Researcher: The target is the ferric uptake regulation protein from Leptospiraceae.

Target sequence: MQNDPISSEDTKKEMLAFEEYLKEKGLKITNQRLLVAQKIFSSHNHFTAEGLLDELKDNKDRISKATIYRILAIMVEAGLLEEHDFGKDYKYYEHIIGHEHHDHIICMQCGRTVEFIDERIEELQNKAASENGFTITGHSLNIFGNCTNFATCEHKNKK

Starting minibinder sequence: NLFRYVIRNLKDAAGRRAFLRAYLRRYQRYLRAGNKDAAKDILYYASEAGPELDDEDRREVRRALRQLFRLYGDDDEDADEIRWLFALLDRR

Folding the sequences together gives this model.
Amino acid sequence: MQNDPISSEDTKKEMLAFEEYLKEKGLKITNQRLLVAQKIFSSHNHFTAEGLLDELKDNKDRISKATIYRILAIMVEAGLLEEHDFGKDYKYYEHIIGHEHHDHIICMQCGRTVEFIDERIEELQNKAASENGFTITGHSLNIFGNCTNFATCEHKNKK
Amino acid sequence: NLFRYVIRNLKDAAGRRAFLRAYLRRYQRYLRAGNKDAAKDILYYASEAGPELDDEDRREVRRALRQLFRLYGDDDEDADEIRWLFALLDRR
Repeated sequence: MQNDPISSEDTKKEMLAFEEYLKEKGLKITNQRLLVAQKIFSSHNHFTAEGLLDELKDNKDRISKATIYRILAIMVEAGLLEEHDFGKDYKYYEHIIGHEHHDHIICMQCGRTVEFIDERIEELQNKAASENGFTITGHSLNIFGNCTNFATCEHKNKK
Repeated sequence: NLFRYVIRNLKDAAGRRAFLRAYLRRYQRYLRAGNKDAAKDILYYASEAGPELDDEDRREVRRALRQLFRLYGDDDEDADEIRWLFALLDRR
């Protein structure tokens, strides 16, 4: 499954929400923050911090990794990105605006990530929670495995 | 974070301290060269490793963060980033 481009209307919503959050928190709206935010919100539906850093290293104005990570942290605080740690000593981010809830399958050999929703799994989670006296307010399901045909996997040398 | 990975796997407090100090010497070299961005990057990785550091090691990173703030804290964005690094260092 590949990353899909974000719509320009979703990008506009994300940029507005980001700017409003900066104002609310007393954080300065700088050209650097807006440039990076525009890049983040207008590109892939989800991304790794390493992938983002690679995309940005060719920009004419160098931006420190600390600055990029701070902006990502602000976006997570603002509810614009969801942050995941998949155990590879790096972080994975997904846009919240324009996305439905989904679960993940991650290949431990090549890093391929598949997004999915299965209503049968959702029903079982609800049933398990109710049978133990809980109301679900959310969940995160990550399935770790290996691509069935790893030897011919198109992804094995990409990351 | 390679720095955090190495710190987590060193069993000896003296070894962890020595590794941190070598890492902070890189920070000092960038700072003397006027390379604010590289200096910030080193302190970001050190601060992200905060939960793995003992109190003495955290004090050394905090001292470096105070130095960075004295030099660059007049810029609003730098000040916000450095304050964030303090919070990152001290998180639970």

Modeller: All the structures and binding outcomes here are computer predictions, not measurements.

Researcher: What happens with E48V in the binder's third helix and E77Y in its fifth?

Modeller: Predicted binding is much weaker. Valine loses E48's salt bridge to target K91. Tyrosine still packs against target T30 and R33 and hydrogen-bonds to Q32, but gives up E77's hydrogen bond to T30 and salt bridge to R33. Either replacement could be responsible, and the starting design remains the current lead.

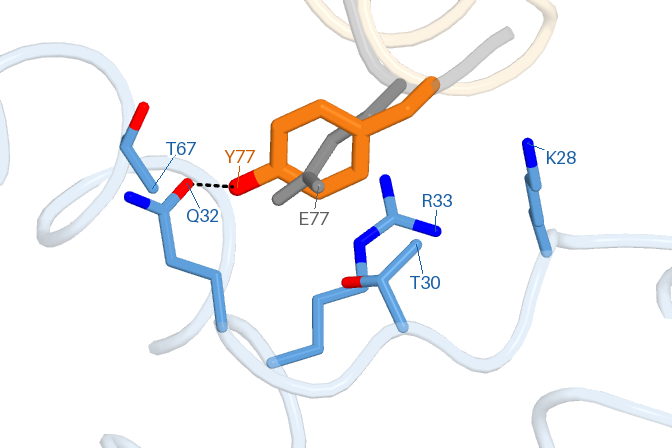
E77Y near target K28, T30, Q32, R33 and T67, with the old side chain gray, the new one orange and target residues blue. In every panel, a dashed line is a polar contact in that particular model; some don't hold up in repeat predictions, and the text doesn't count them.

Researcher: And E81Q, in the binder's fifth helix?

Modeller: It is strongly disfavored by the calculation. Glutamine keeps the hydrogen bond to target T67 but no longer packs against T67 or R70. Binder Y44 also loses contact with target A66, and binder E77 its hydrogen bonds to target T30 and Q32. The two side chains are similar in size, so a negative charge near R70 may help seat the helix.

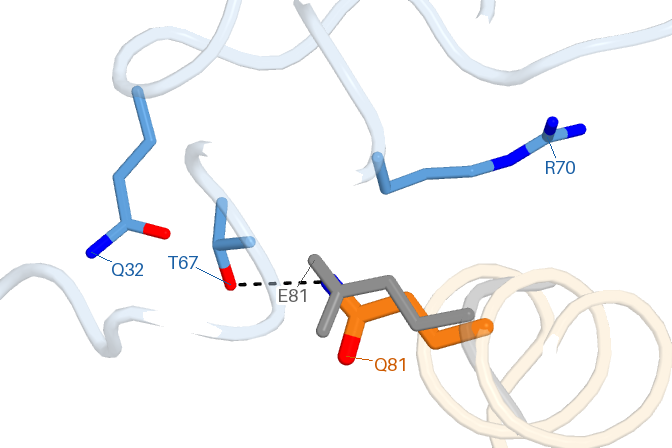
E81Q with target Q32, T67 and R70.

Researcher: What about L2F, in the first helix, with E77L?

Modeller: Predicted affinity decreases. Binder position 2 has no stable target contact either way. Leucine at 77 lies against target R33 but cannot form glutamate's polar bonds, and binder D80 loses contact with target L27. A greasy side chain probably suits this polar patch poorly, though L2F may contribute.

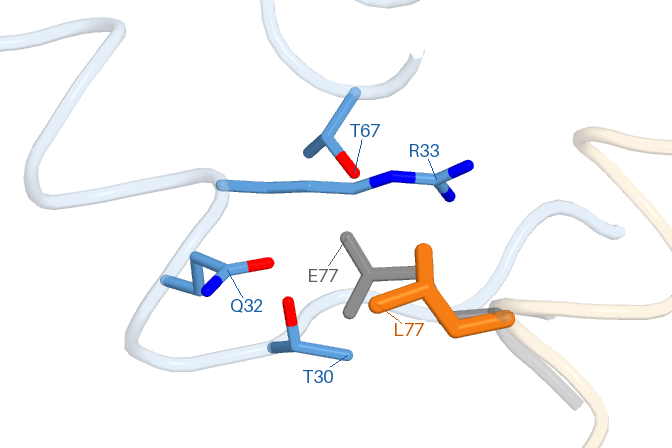
E77L with target T30, Q32, R33 and T67.

Researcher: How does L85M, in the fifth helix, fare?

Modeller: Predicted binding is improved. Leucine makes no lasting target contact, whereas methionine grazes target A66, and binder K40 gains a hydrogen bond to target T67. The longer, flexible side chain may let the neighboring residues settle more snugly. This variant becomes the current lead.

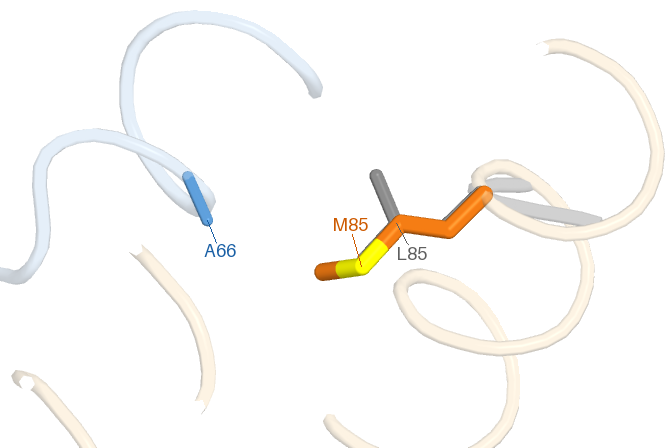
L85M with target A66.

Researcher: What does Y45H do in the third helix?

Modeller: It is predicted to be damaging. Tyrosine rests against target K65, which histidine only brushes. The larger ring probably covers the lysine's hydrocarbon stem better, so tyrosine stays.

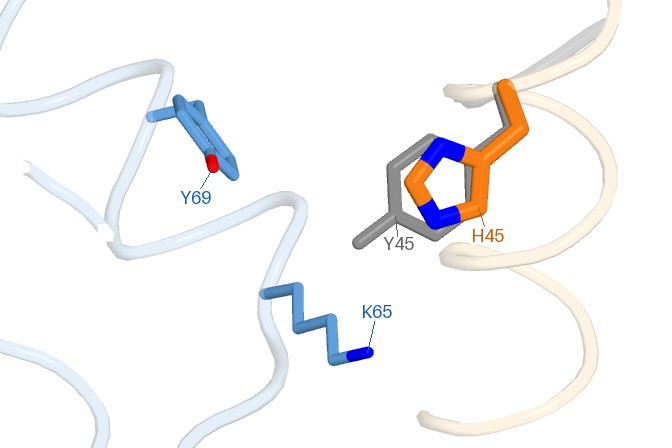
Y45H with target K65 and Y69.

Researcher: And K40E with E48D, in that same helix?

Modeller: Predicted binding is reduced. Position 40 trades its hydrogen bond to target T67 for one to S64, plus packing on A66. Binder E48 only skims target K91 in the current lead, and the shorter aspartate has no stable contact. Binder E77 also loses its hydrogen bond to target Q32. The new contacts evidently do not compensate, but the two replacements' effects cannot be separated.

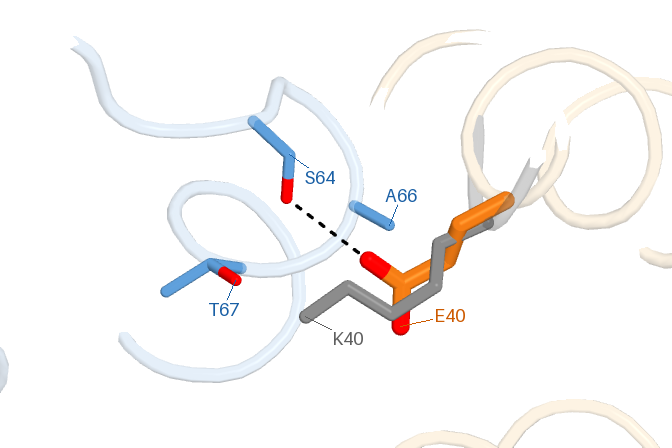
K40E with target S64, A66 and T67.

Researcher: What about R8L, in the first helix?

Modeller: Predicted binding is essentially unchanged. Arginine forms a salt bridge with target D89, while leucine makes no lasting contact. That bridge seems to add little, as is common for charge pairs exposed to water. The current lead keeps R8.

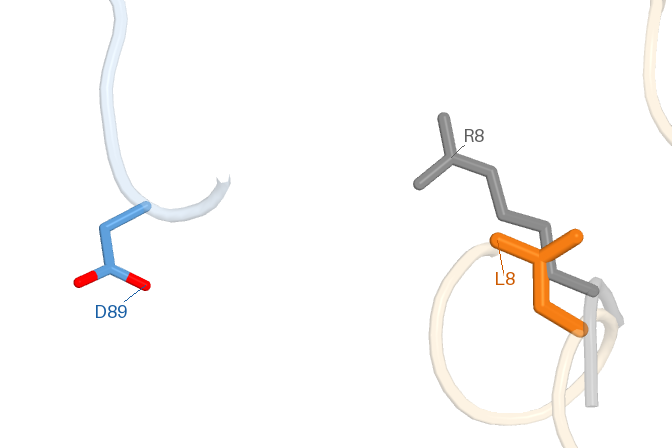
R8L with target D89.

Researcher: And D76Q, in the fifth helix?

Modeller: It is predicted to be tolerated, without a gain to carry forward. Both side chains pack against target K28, so this contact appears not to need a negative charge.

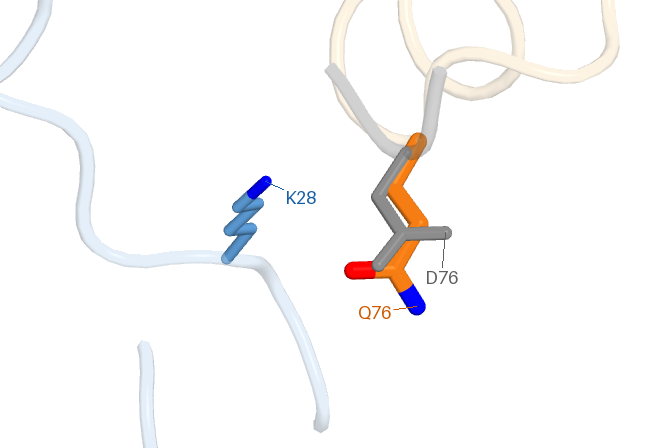
D76Q with target K28.

Researcher: How does E81D compare?

Modeller: Predicted binding is weaker. Aspartate retains the hydrogen bond to target T67 and packing on R70, but loses packing on T67, and the variant falls behind even though binder D76 gains a salt bridge to target K28. Taken with E81Q, this suggests that position 81 needs both glutamate's charge and its reach.

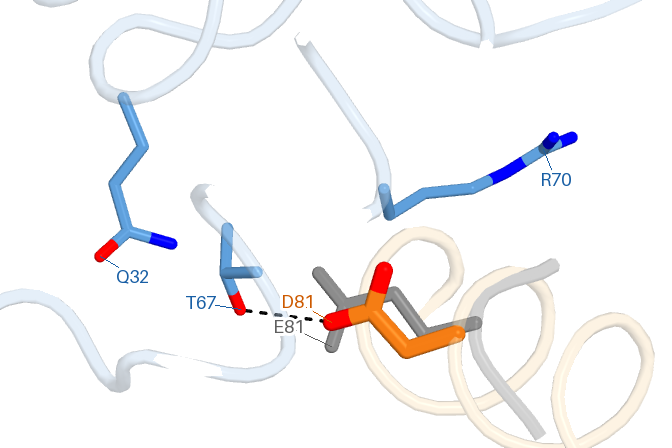
E81D with target Q32, T67 and R70.

Researcher: What about E81Y with W84Y, one helical turn apart?

Modeller: Predicted affinity decreases sharply, and the binder has no reliable placement on the target. In the current lead, E81 engages target T67 and R70, while W84 lies against target Y69, R70 and A73. Removing the acid and shrinking the aromatic ring could each hurt, but the new contacts are unknown.

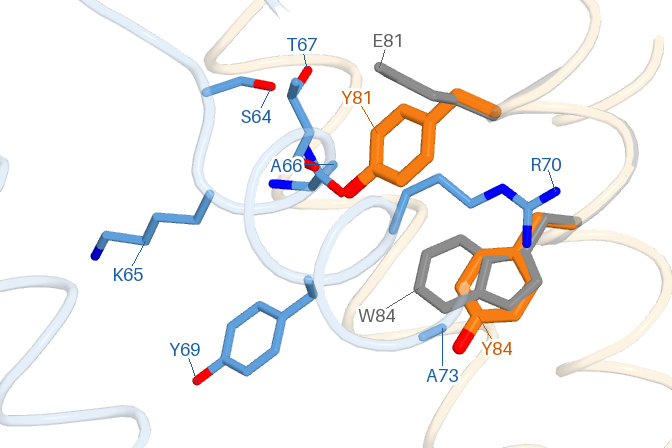
E81Y and W84Y laid onto the earlier design's pose, with target S64, K65, A66, T67, Y69, R70 and A73.

Researcher: And E77R with E81A?

Modeller: The pair is predicted to be severely damaging, leaving the binding arrangement uncertain. Arginine would put a positive charge beside target R33, where glutamate forms a salt bridge, and alanine cannot supply E81's hydrogen bond to target T67. Both are plausible causes.

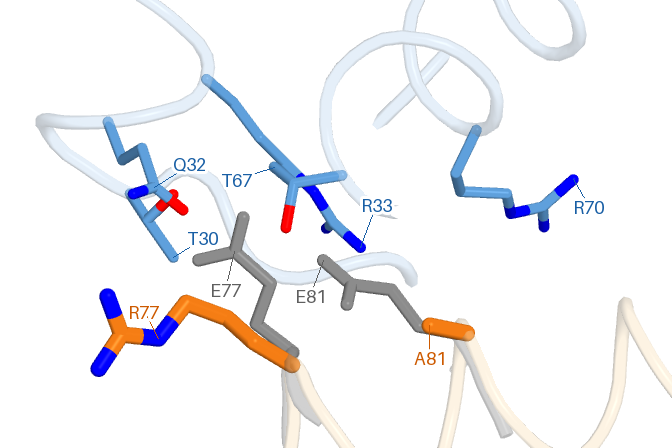
E77R and E81A with target T30, Q32, R33, T67 and R70.

Researcher: What does D80W do, also in the fifth helix?

Modeller: Predicted binding is far weaker, with no dependable model of the complex. Aspartate packs against target L27 and forms salt bridges with both R33 and R70. A bulky, neutral tryptophan cannot pair with those arginines and probably crowds them.

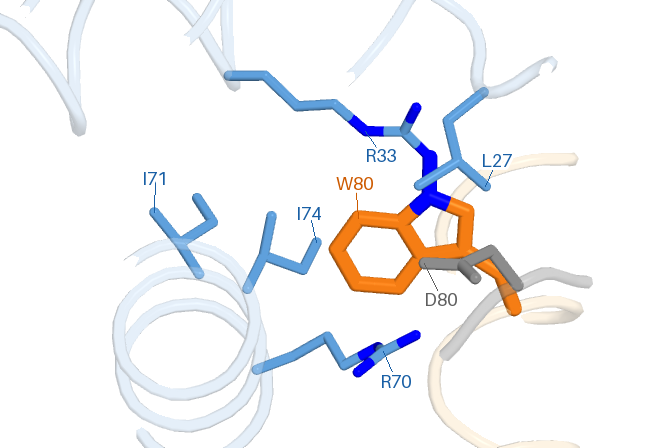
D80W with target L27, R33, R70, I71 and I74.

Researcher: How about L2N with E77Q?

Modeller: Predicted binding is stronger. Binder position 2 still has no stable target contact. Glutamine at 77 preserves the hydrogen bonds to target T30 and Q32 and the packing on T30 and R33, giving up only the salt bridge. Hydrogen bonding and shape therefore seem to matter more here than negative charge. The contacts do not explain the gain, and neither replacement can be credited alone. Both join L85M in the current lead.

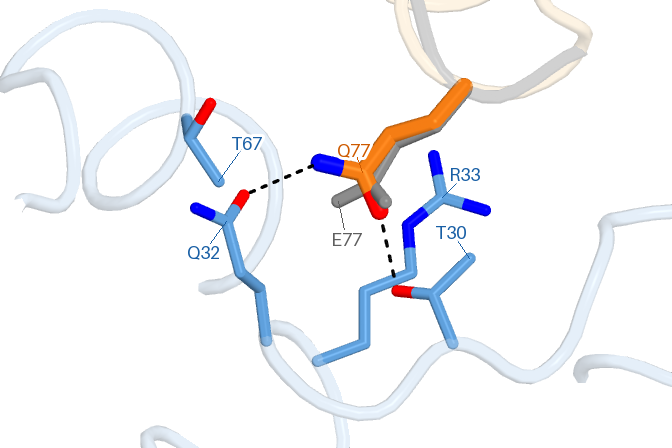
E77Q with target T30, Q32, R33 and T67.

Researcher: And N35E, in a binder loop?

Modeller: Predicted affinity stays about the same. Neither side chain holds a contact with the target, so the added charge seems to have no partner there. N35 stays.

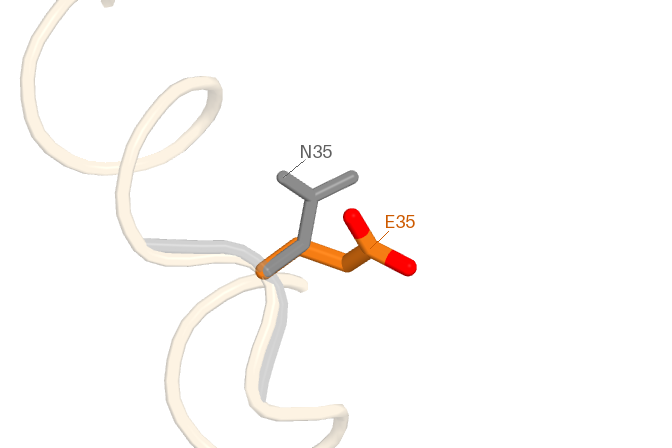
N35E, with no target residue close enough to draw.

Researcher: What about L71A in the fourth helix, with R83E in the fifth?

Modeller: The calculation neither favors nor disfavors the pair, and it is not carried forward. Neither position engages the target before or after, which may explain why trimming one side chain and reversing the other's charge has so little effect.

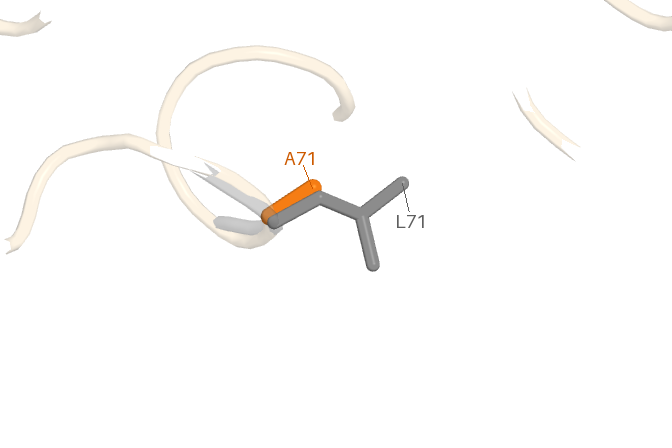
L71A, with no target residue close enough to draw.

Researcher: And D37N in the third helix, with L89V in the fifth?

Modeller: Predicted binding hardly changes. Asparagine packs against target S64 as the similarly shaped aspartate does, and binder position 89 has no lasting target contact with either side chain. The current lead stands.

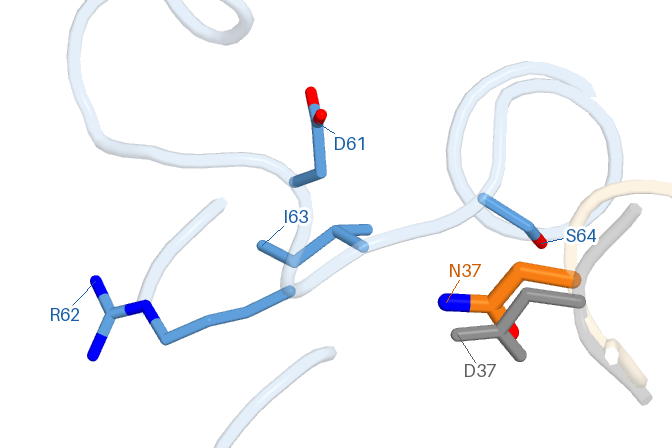
D37N with target D61, R62, I63 and S64.

Researcher: What does D37N do alone?

Modeller: It is predicted to be tolerated, with no real advantage. Asparagine keeps the packing on target S64 and here adds a hydrogen bond to the backbone of target R62. That bond may simply replace one with water, so an extra contact need not mean a gain.

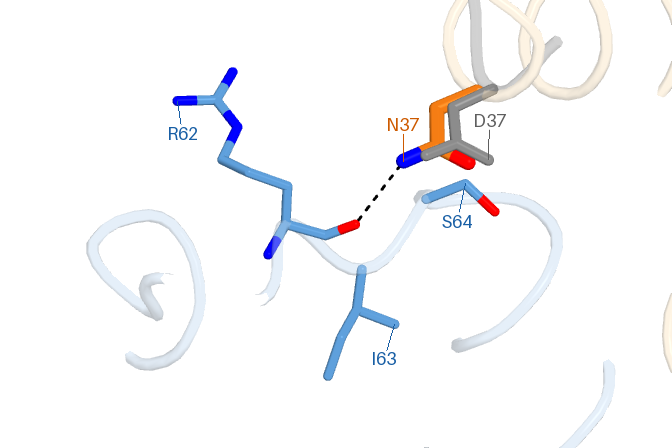
D37N with target R62, I63 and S64.

Researcher: Which design is best overall?

Modeller: The one carrying L2N, E77Q and L85M. Its predicted binding is much stronger than the starting design's, and its interface is modelled with confidence.

Final sequence: NNFRYVIRNLKDAAGRRAFLRAYLRRYQRYLRAGNKDAAKDILYYASEAGPELDDEDRREVRRALRQLFRLYGDDDQDADEIRWMFALLDRR

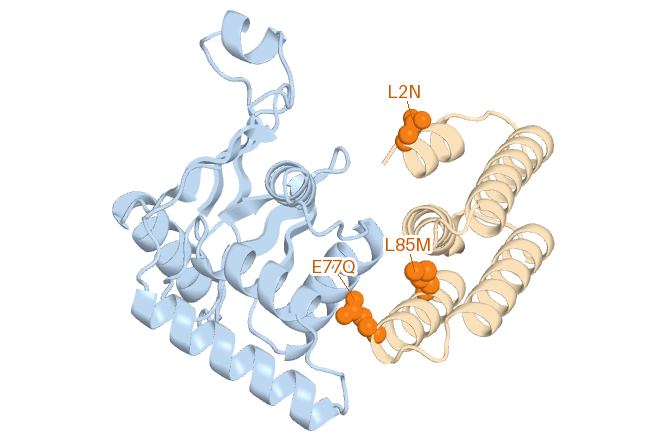
The whole final complex, with the target pale blue, the binder pale orange and side chains that differ from the start as orange spheres.

Researcher: What does this target want from a binder?

Modeller: The predictions favor a fifth helix that meets the target's arginines with well-fitted acids: aspartate at binder 80, bridging target R33 and R70, and glutamate at 81, reaching target T67 and R70. Position 77 appears to suit a polar side chain that hydrogen-bonds to both target T30 and Q32, such as glutamine, which comes paired with N2. Binder W84 supplies a broad ring against target Y69, R70 and A73, and methionine is favored over leucine at 85.

On the third helix, tyrosine is favored over histidine at 45, against target K65, and binder K40 hydrogen-bonds to target T67. Binder D41 bonds to the backbone of target K65 and A66, and binder Y44 covers target A66 and Y69, though neither is tested by replacement. Binder positions 8, 35, 37 and 76 tolerate the replacements tried, as do 71, 83 and 89 in combinations.

The predictions argue against tryptophan at 80 and against neutralizing or shortening E81. Variants with a hydrophobic, aromatic or positive side chain at 77 are also disfavored, although each carries a second replacement that may share the blame.